Interviewer: How does the starting design, an 83-residue minibinder, sit on this DUF2147 domain-containing protein from Sphingomonas?

Target: MIDVILTLLAAAQAAAPVAAPTTIEGQWHNLTNSVEVRIGPCGKALCGWATRASPEAEAAAKNGGTSELVGTMLLRDMTPAGKNRWTGTLFVPDRDITVWASVALADPGTITMRGCLVPNFICKSQTWKRR

Starting binder: GPEAAARAFLRRYYREYREDGGDYSEALRRFAREFFFDEEDETAEQREESRRDYDIILRAALSFKDDDDADIRRYFAAFLAAQ

Co-folded model of the target and the binder:
Amino acid sequence: MIDVILTLLAAAQAAAPVAAPTTIEGQWHNLTNSVEVRIGPCGKALCGWATRASPEAEAAAKNGGTSELVGTMLLRDMTPAGKNRWTGTLFVPDRDITVWASVALADPGTITMRGCLVPNFICKSQTWKRR
Amino acid sequence: GPEAAARAFLRRYYREYREDGGDYSEALRRFAREFFFDEEDETAEQREESRRDYDIILRAALSFKDDDDADIRRYFAAFLAAQ
């Protein structure tokens, strides 16, 4: 039984728009491989969209009010926040919340996706792998 | 510090509860939707971080037992009982 619910906790933080390096662009999947996200340009920032989801992940998103998980923008307005770090917001469809997000590139094929209800507190982290 | 931040966070939930007409059940469901831990997609280290934050939240909630406002005391007693 695959539990495909992605949950991150955070609070909002505003950041100035900056042209982002391309090091986190690409396709990424969570450890259970139930969701895939494409990270790519959105204006002067980076955004992330769900590109594949298991039936369980789609059902969880639908229960939270998102009828189609694939195509939904999950990472929003990600801008550089130091070496190999980006910050912005994350929409969590199964919980119907939007949280503060940070993404850290640990190595070329690994990111840590972190969401916090309060900046740098009440946080959850997940490791995602490049496809 | 972290406990002061947790108290401010919890006070916001209390204020929302009051604005929503004092519905304890809805307030508790909202917190549960936003905060949870022990996820399959987390490493052991990541789960431990979530647990430490949750413990700070519980300590902050307990600190309201001595609040001057009886409504706050009742709210956080109910909050703690639901955990």
């Amino acid at each position: 039984m695959i539990d495909v619910i992605l949950t991150l906790l955070a609070a909002a933080q505003a950041a100035a728009p900056v042209a982002a390096p391309t090091t986190i662009e690409g396709q990424w999947h969570n450890l259970t491989n139930s969701v895939e996200v494409r990270i790519g340009p959105c204006g002067k920032a980076l955004c992330g969209w769900a590109t594949r989801a298991s039936p369980e992940a789609e059902a969880a998103a639908k229960n939270g009010g998102t009828s189609e998980l694939v195509g939904t923008m999950l990472l929003r307005d990600m801008t550089p926040a130091g070496k190999n770090r980006w910050t912005g917001t994350l929409f969590v469809p199964d919980r119907d919340i939007t949280v503060w997000a940070s993404v850290a590139l640990a190595d070329p094929g690994t990111i840590t996706m972190r969401g916090c209800l309060v900046p740098n507190f009440i946080c959850k982290s997940q490791t995602w792998k490049r496809r | 510090g972290p406990e002061a931040a947790a108290r401010a966070f919890l006070r916001r939930y209390y204020r929302e509860y009051r604005e929503d007409g004092g519905d304890y059940s809805e307030a508790l469901r909202r917190f549960a939707r936003e905060f949870f831990f022990d996820e399959e997609d987390e490493t052991a280290e990541q789960r431990e971080e979530s647990r430490r934050d949750y413990d700070i939240i519980l300590r902050a909630a307990l600190s309201f037992k001595d609040d001057d406002d009886a409504d706050i005391r009742r709210y956080f007693a109910a909050f703690l009982a639901a955990q």

Designer: Binder helices 1 and 3 meet a hydrophobic patch formed by the target's L117, V118, F121 and I122. Helix 3 and the preceding loop also make polar contacts around target strand C123 to T127. All structures and binding outcomes here are computed predictions, not measurements. Each step edits the reference, the best design so far.

Interviewer: Take the binder edits E39K and Q46M. Loop residue E39 grazes target K124, while Q46 in helix 3 lies against S125 and Q126 and hydrogen-bonds to T127.

Designer: Predicted binding is greatly reduced, with no reliable placement. Methionine cannot replace that hydrogen bond, and lysine may repel K124.

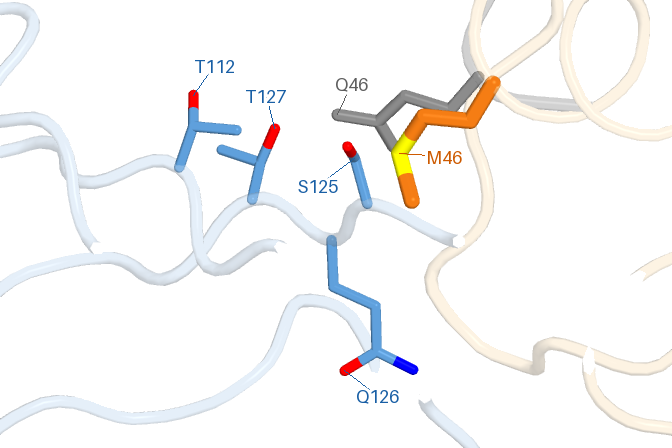
Q46M near target S125, Q126 and T127, with the old side chain gray, the new one orange and target residues blue. Here and below, any dashes link polar atoms that lie close in one sampled model; the description keeps to bonds found in a majority of the models.

Interviewer: What about F9I and T43K? F9 in helix 1 rests on target L117 and V118; loop residue T43 brushes T127.

Designer: The pair is strongly disfavored by the calculation, and the binder's position becomes uncertain. Isoleucine may cover the patch less well than a ring, though lysine could also be responsible.

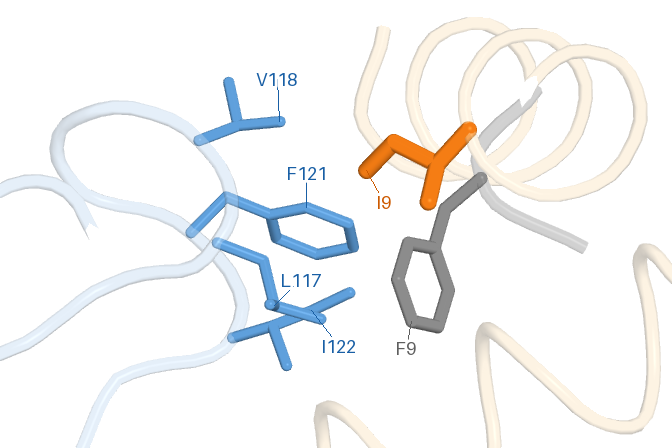
F9I beside target L117, V118, F121 and I122.

Interviewer: And the loop edits E34D and E39R? E34 has no stable contact, and E39 just reaches target K124.

Designer: They come out behind in the prediction, without a dependable pose. As with lysine, a positive charge near K124 is a plausible cause.

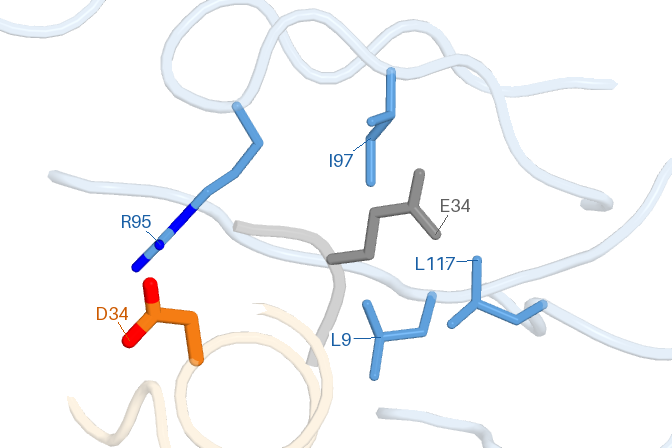
E34D near target R95, I97 and L117.

Interviewer: How do Q46E and D53A fare? Q46 bonds to target T127, while D53 in helix 3 touches I122 and hydrogen-bonds to the C123 backbone.

Designer: Predicted binding is improved, and both edits enter the reference. E46 bonds to T127's backbone as well as its side chain, A53 stays against I122, and binder E49 gains a bond to S125. Glutamate may be the better hydrogen-bond acceptor here, and alanine may spare the cost of burying a charge, but their shares cannot be separated.

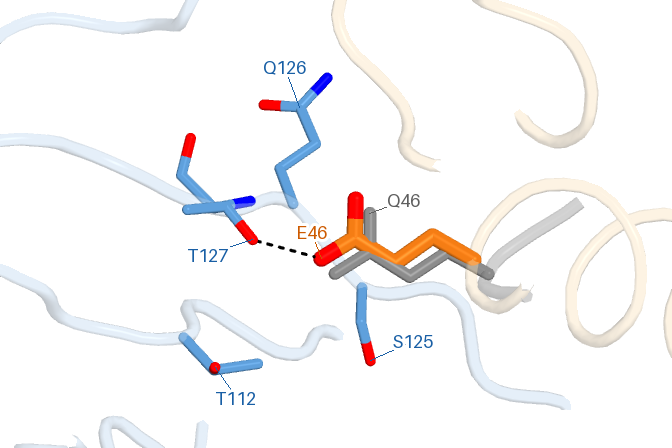
Q46E beside target S125, Q126 and T127.

Interviewer: Consider Y17H and D41M. Y17 in helix 1 makes no lasting contact. Loop residue D41 hydrogen-bonds to target N30 and T32 and to the backbone of L31 and T32.

Designer: That is predicted to be very harmful. H17 remains out of contact, while M41 lies against K124 and binder E40 takes over at T32. The loop seems to rearrange once its polar anchor is gone.

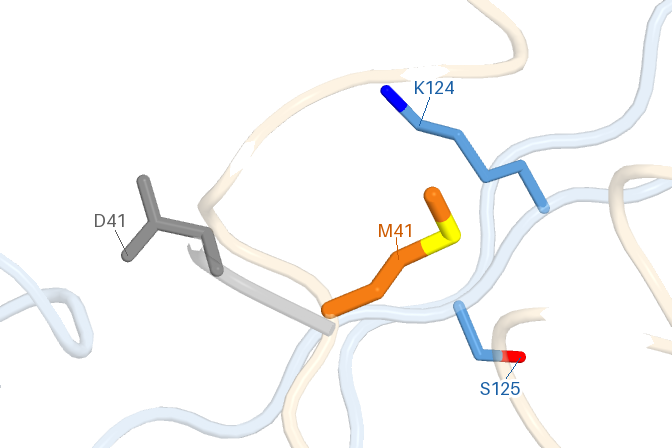
D41M near target K124 and S125.

Interviewer: What happens with E42N and E46L? Loop residue E42 forms a salt bridge with target K124, and E46 holds T127.

Designer: The variant falls far behind in the prediction, with no convincing arrangement. Asparagine gives up the charge and leucine the hydrogen bonds; either loss could matter.

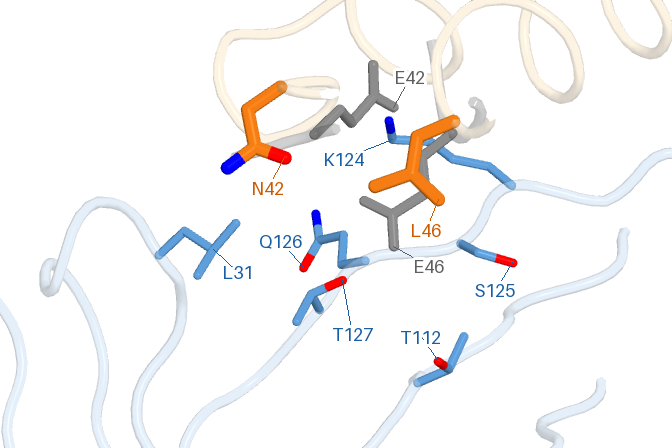
E46L and E42N near target K124, S125, Q126 and T127.

Interviewer: How about P2D and E49L? P2 in helix 1 touches target F121. E49 in helix 3 makes a salt bridge with R114, touches C123 and bonds to S125.

Designer: Predicted binding is sharply reduced, and the placement is unresolved. The edits probably mismatch both surfaces, putting a charge by an aromatic ring and a hydrocarbon by arginine.

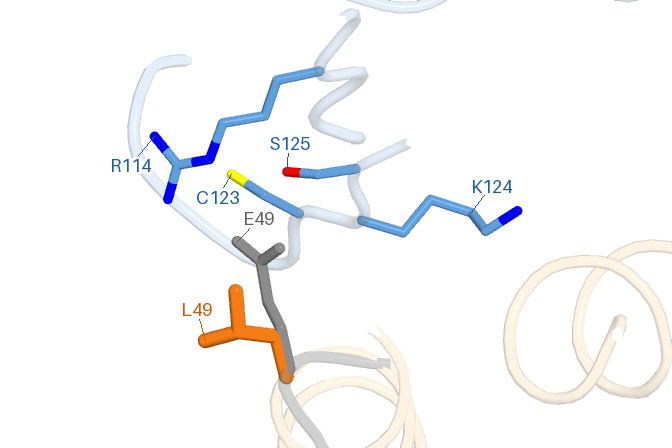
E49L beside target R114, C123 and S125.

Interviewer: And A5D with E49D? A5 in helix 1 nestles against target V118 and F121, and E49 pairs with R114.

Designer: The calculation strongly disfavors them and yields no trustworthy pose. D49 keeps the charge but may fall short of its partners, while D5 would bring a charge into the hydrophobic patch.

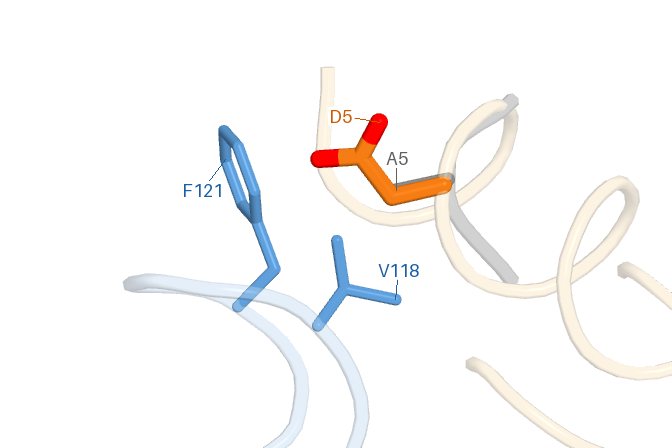
A5D beside target V118 and F121.

Interviewer: What of R30N and D38T? Binder R30 in helix 2 has no consistent contact; loop residue D38 hydrogen-bonds to target Q126.

Designer: They are predicted to be harmful. N30 only skims target R95, and T38 skims K124. The Q126 bond disappears, as do binder D41's bonds to the target's N30 and T32 side chains, suggesting that D38 helps position the loop.

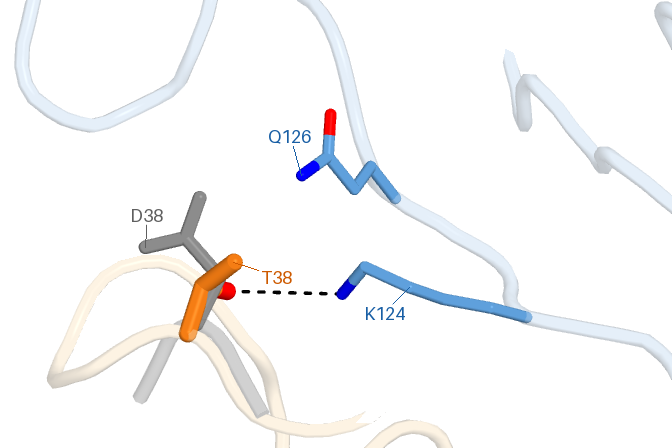
D38T near target K124 and Q126.

Interviewer: Suppose E34D comes with F35Y. In the reference, E34 touches target R95 and bonds to it through its own backbone. Loop residue F35 contacts V99, L117 and K124, with a backbone bond to K124.

Designer: This comes out ahead in the prediction, and both edits are kept. D34 retains its backbone bond. Y35 loses the K124 bond but keeps the ring's contacts and adds R95, where its polar tip may suit the surroundings. E34D also appeared in a losing pair, so tyrosine is a tempting explanation, though the reference has changed since.

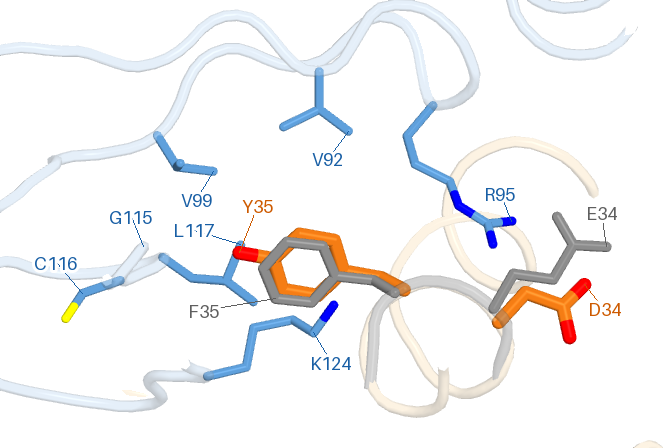
F35Y and E34D near target R95, V99, L117 and K124.

Interviewer: Where do F9M and E49F lead? F9 covers target L117 and V118, while E49 engages R114 and both the backbone and side chain of S125.

Designer: To greatly reduced predicted binding and no settled pose. Phenylalanine cannot supply E49's salt bridge or hydrogen bonds, and flexible methionine may be a poor substitute for the ring.

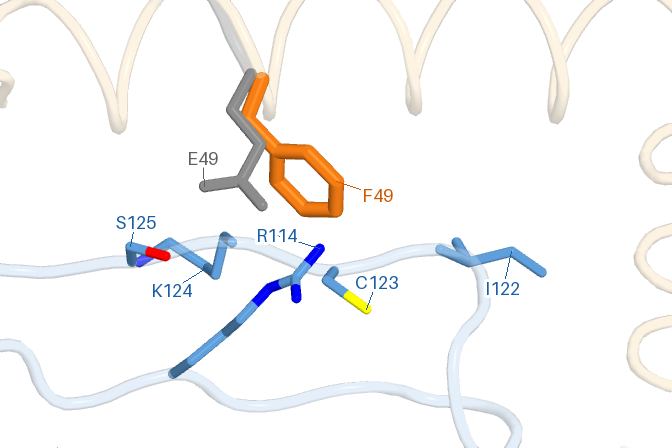
E49F beside target R114, C123, K124 and S125.

Interviewer: And R30N with E46G? Binder R30 now lightly contacts target R95 and D96; E46 lies along S125 to T127, bonding to T127.

Designer: They are heavily disfavored by the calculation, which cannot place the binder with confidence. Glycine removes the bonding side chain and may also destabilize helix 3.

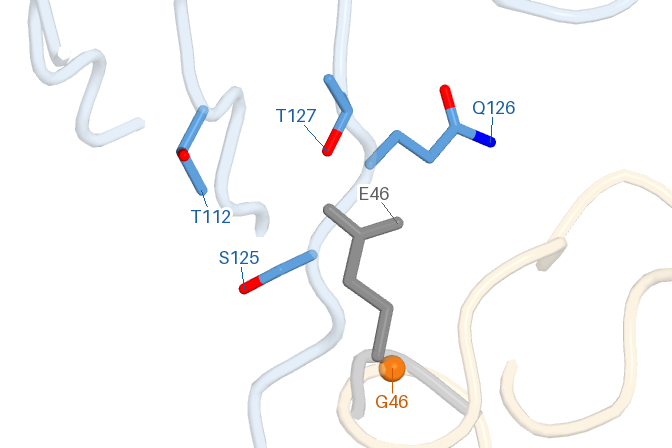
E46G beside target S125, Q126 and T127.

Interviewer: What about E46D and I56K? E46 bonds to target T127, and I56 in helix 3 brushes I122.

Designer: They land far behind in the prediction. D46 touches only S125, apparently too short to reach T127, and binder E49 loses its bond to the S125 backbone. K56 contacts F121 and I122, where its charge may be unwelcome.

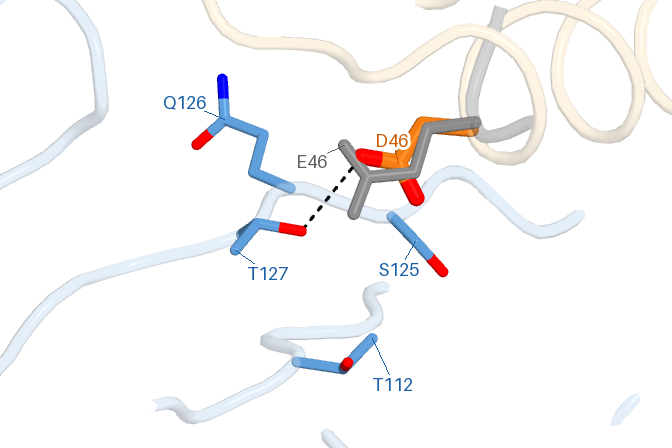
E46D beside target S125, Q126 and T127.

Interviewer: Take A8F and D41N. A8 in helix 1 has no regular contact, while D41 bonds to the target loop from N30 to T32.

Designer: These are predicted to be helpful and join the reference. F8 makes no stable contact either. N41 keeps the bonds to T32 and the L31 and T32 backbone, but loses the one to N30. The contacts don't explain the gain, though they suggest that a charge is unnecessary here.

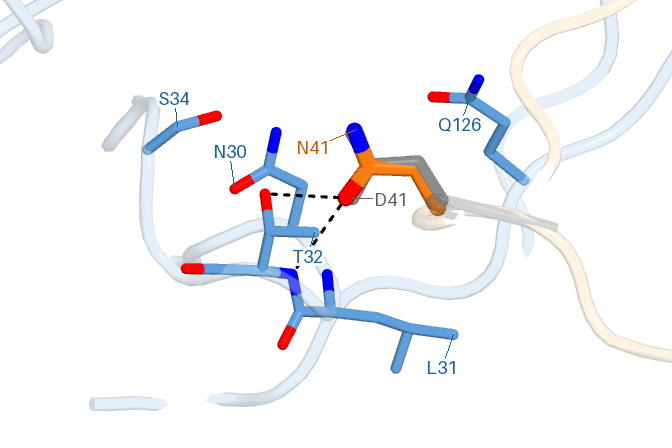
D41N beside target N30, L31 and T32.

Interviewer: How do D38L and E42H do? D38 bonds to target Q126; E42 now only grazes L31 and K124 to Q126.

Designer: Predicted binding is much reduced. H42 bonds to the S125 backbone and touches Q126, but L38 makes no lasting contact. Binder Y35 also loses L117, and I56 loses I122, so the disturbance seems to spread beyond the edits.

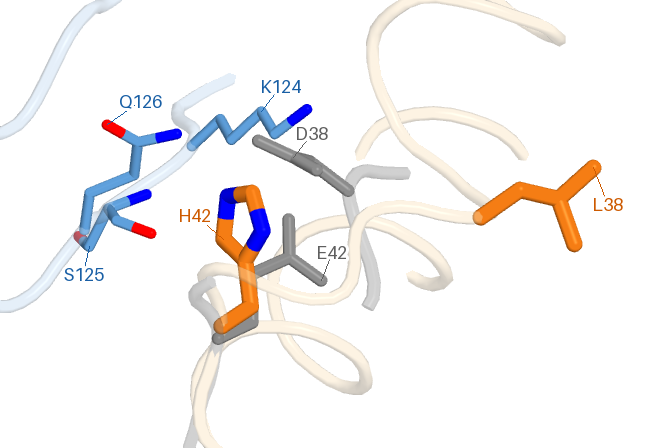
E42H and D38L near target K124, S125 and Q126.

Interviewer: And E39D with E42L? E39 now has no stable partner, and E42 has those glancing contacts.

Designer: They are disfavored by the calculation. D39 gains a salt bridge with target K124 and a bond to Q126, and L42 touches both. However, binder D38 loses Q126, and E49 loses contact with C123 and K124. The new contacts may displace more useful ones.

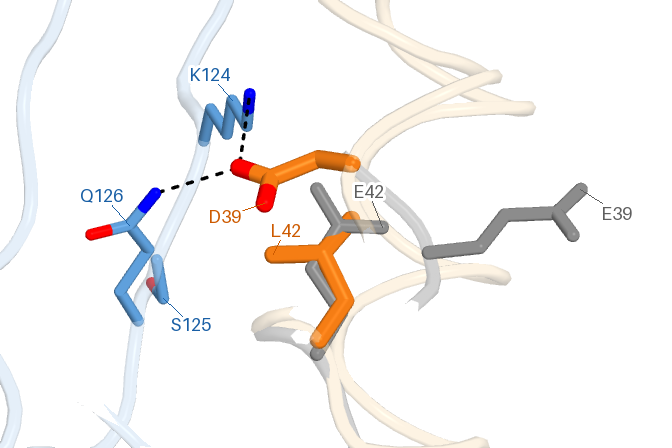
E42L and E39D near target K124, S125 and Q126.

Interviewer: Which design is best overall?

Designer: The one carrying A8F, E34D, F35Y, D41N, Q46E and D53A. It comes out far ahead of the start in the prediction, with a confidently modelled interface.

Final binder: GPEAAARFFLRRYYREYREDGGDYSEALRRFARDYFFDEENETAEEREESRRAYDIILRAALSFKDDDDADIRRYFAAFLAAQ

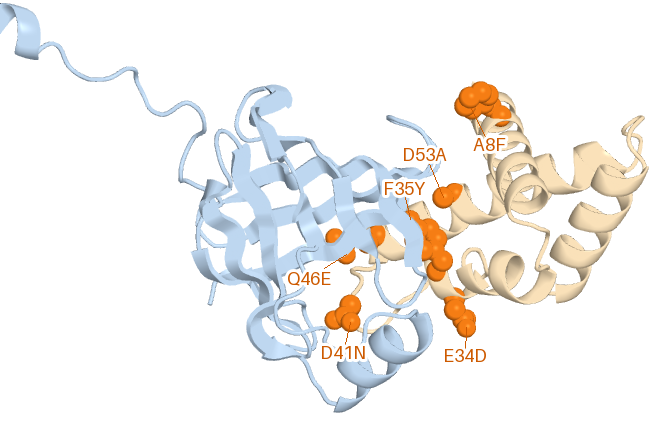
The final complex, with the target pale blue, the binder pale orange and side chains that differ from the start as orange spheres.

Interviewer: So what does this target want from a binder?

Designer: Since edits came in pairs, single-position preferences are inferences. The predictions favor glutamate at binder position 46 for target T127, and at 49 for R114 and S125; both its length and its polarity seem to matter. In the binder's loop they favor a small polar residue at 41 for target L31 and T32, aspartate at 38 for Q126, and tyrosine at 35 among R95, L117 and K124.

Against the target's L117, V118, F121 and I122, they favor nonpolar binder residues: a ring at 9, alanine at 5 and 53, and P2, I56 and I57 around them. Avoid charges on that patch, positive residues at 39, replacing E42, and hydrophobic substitutes for the polar anchors.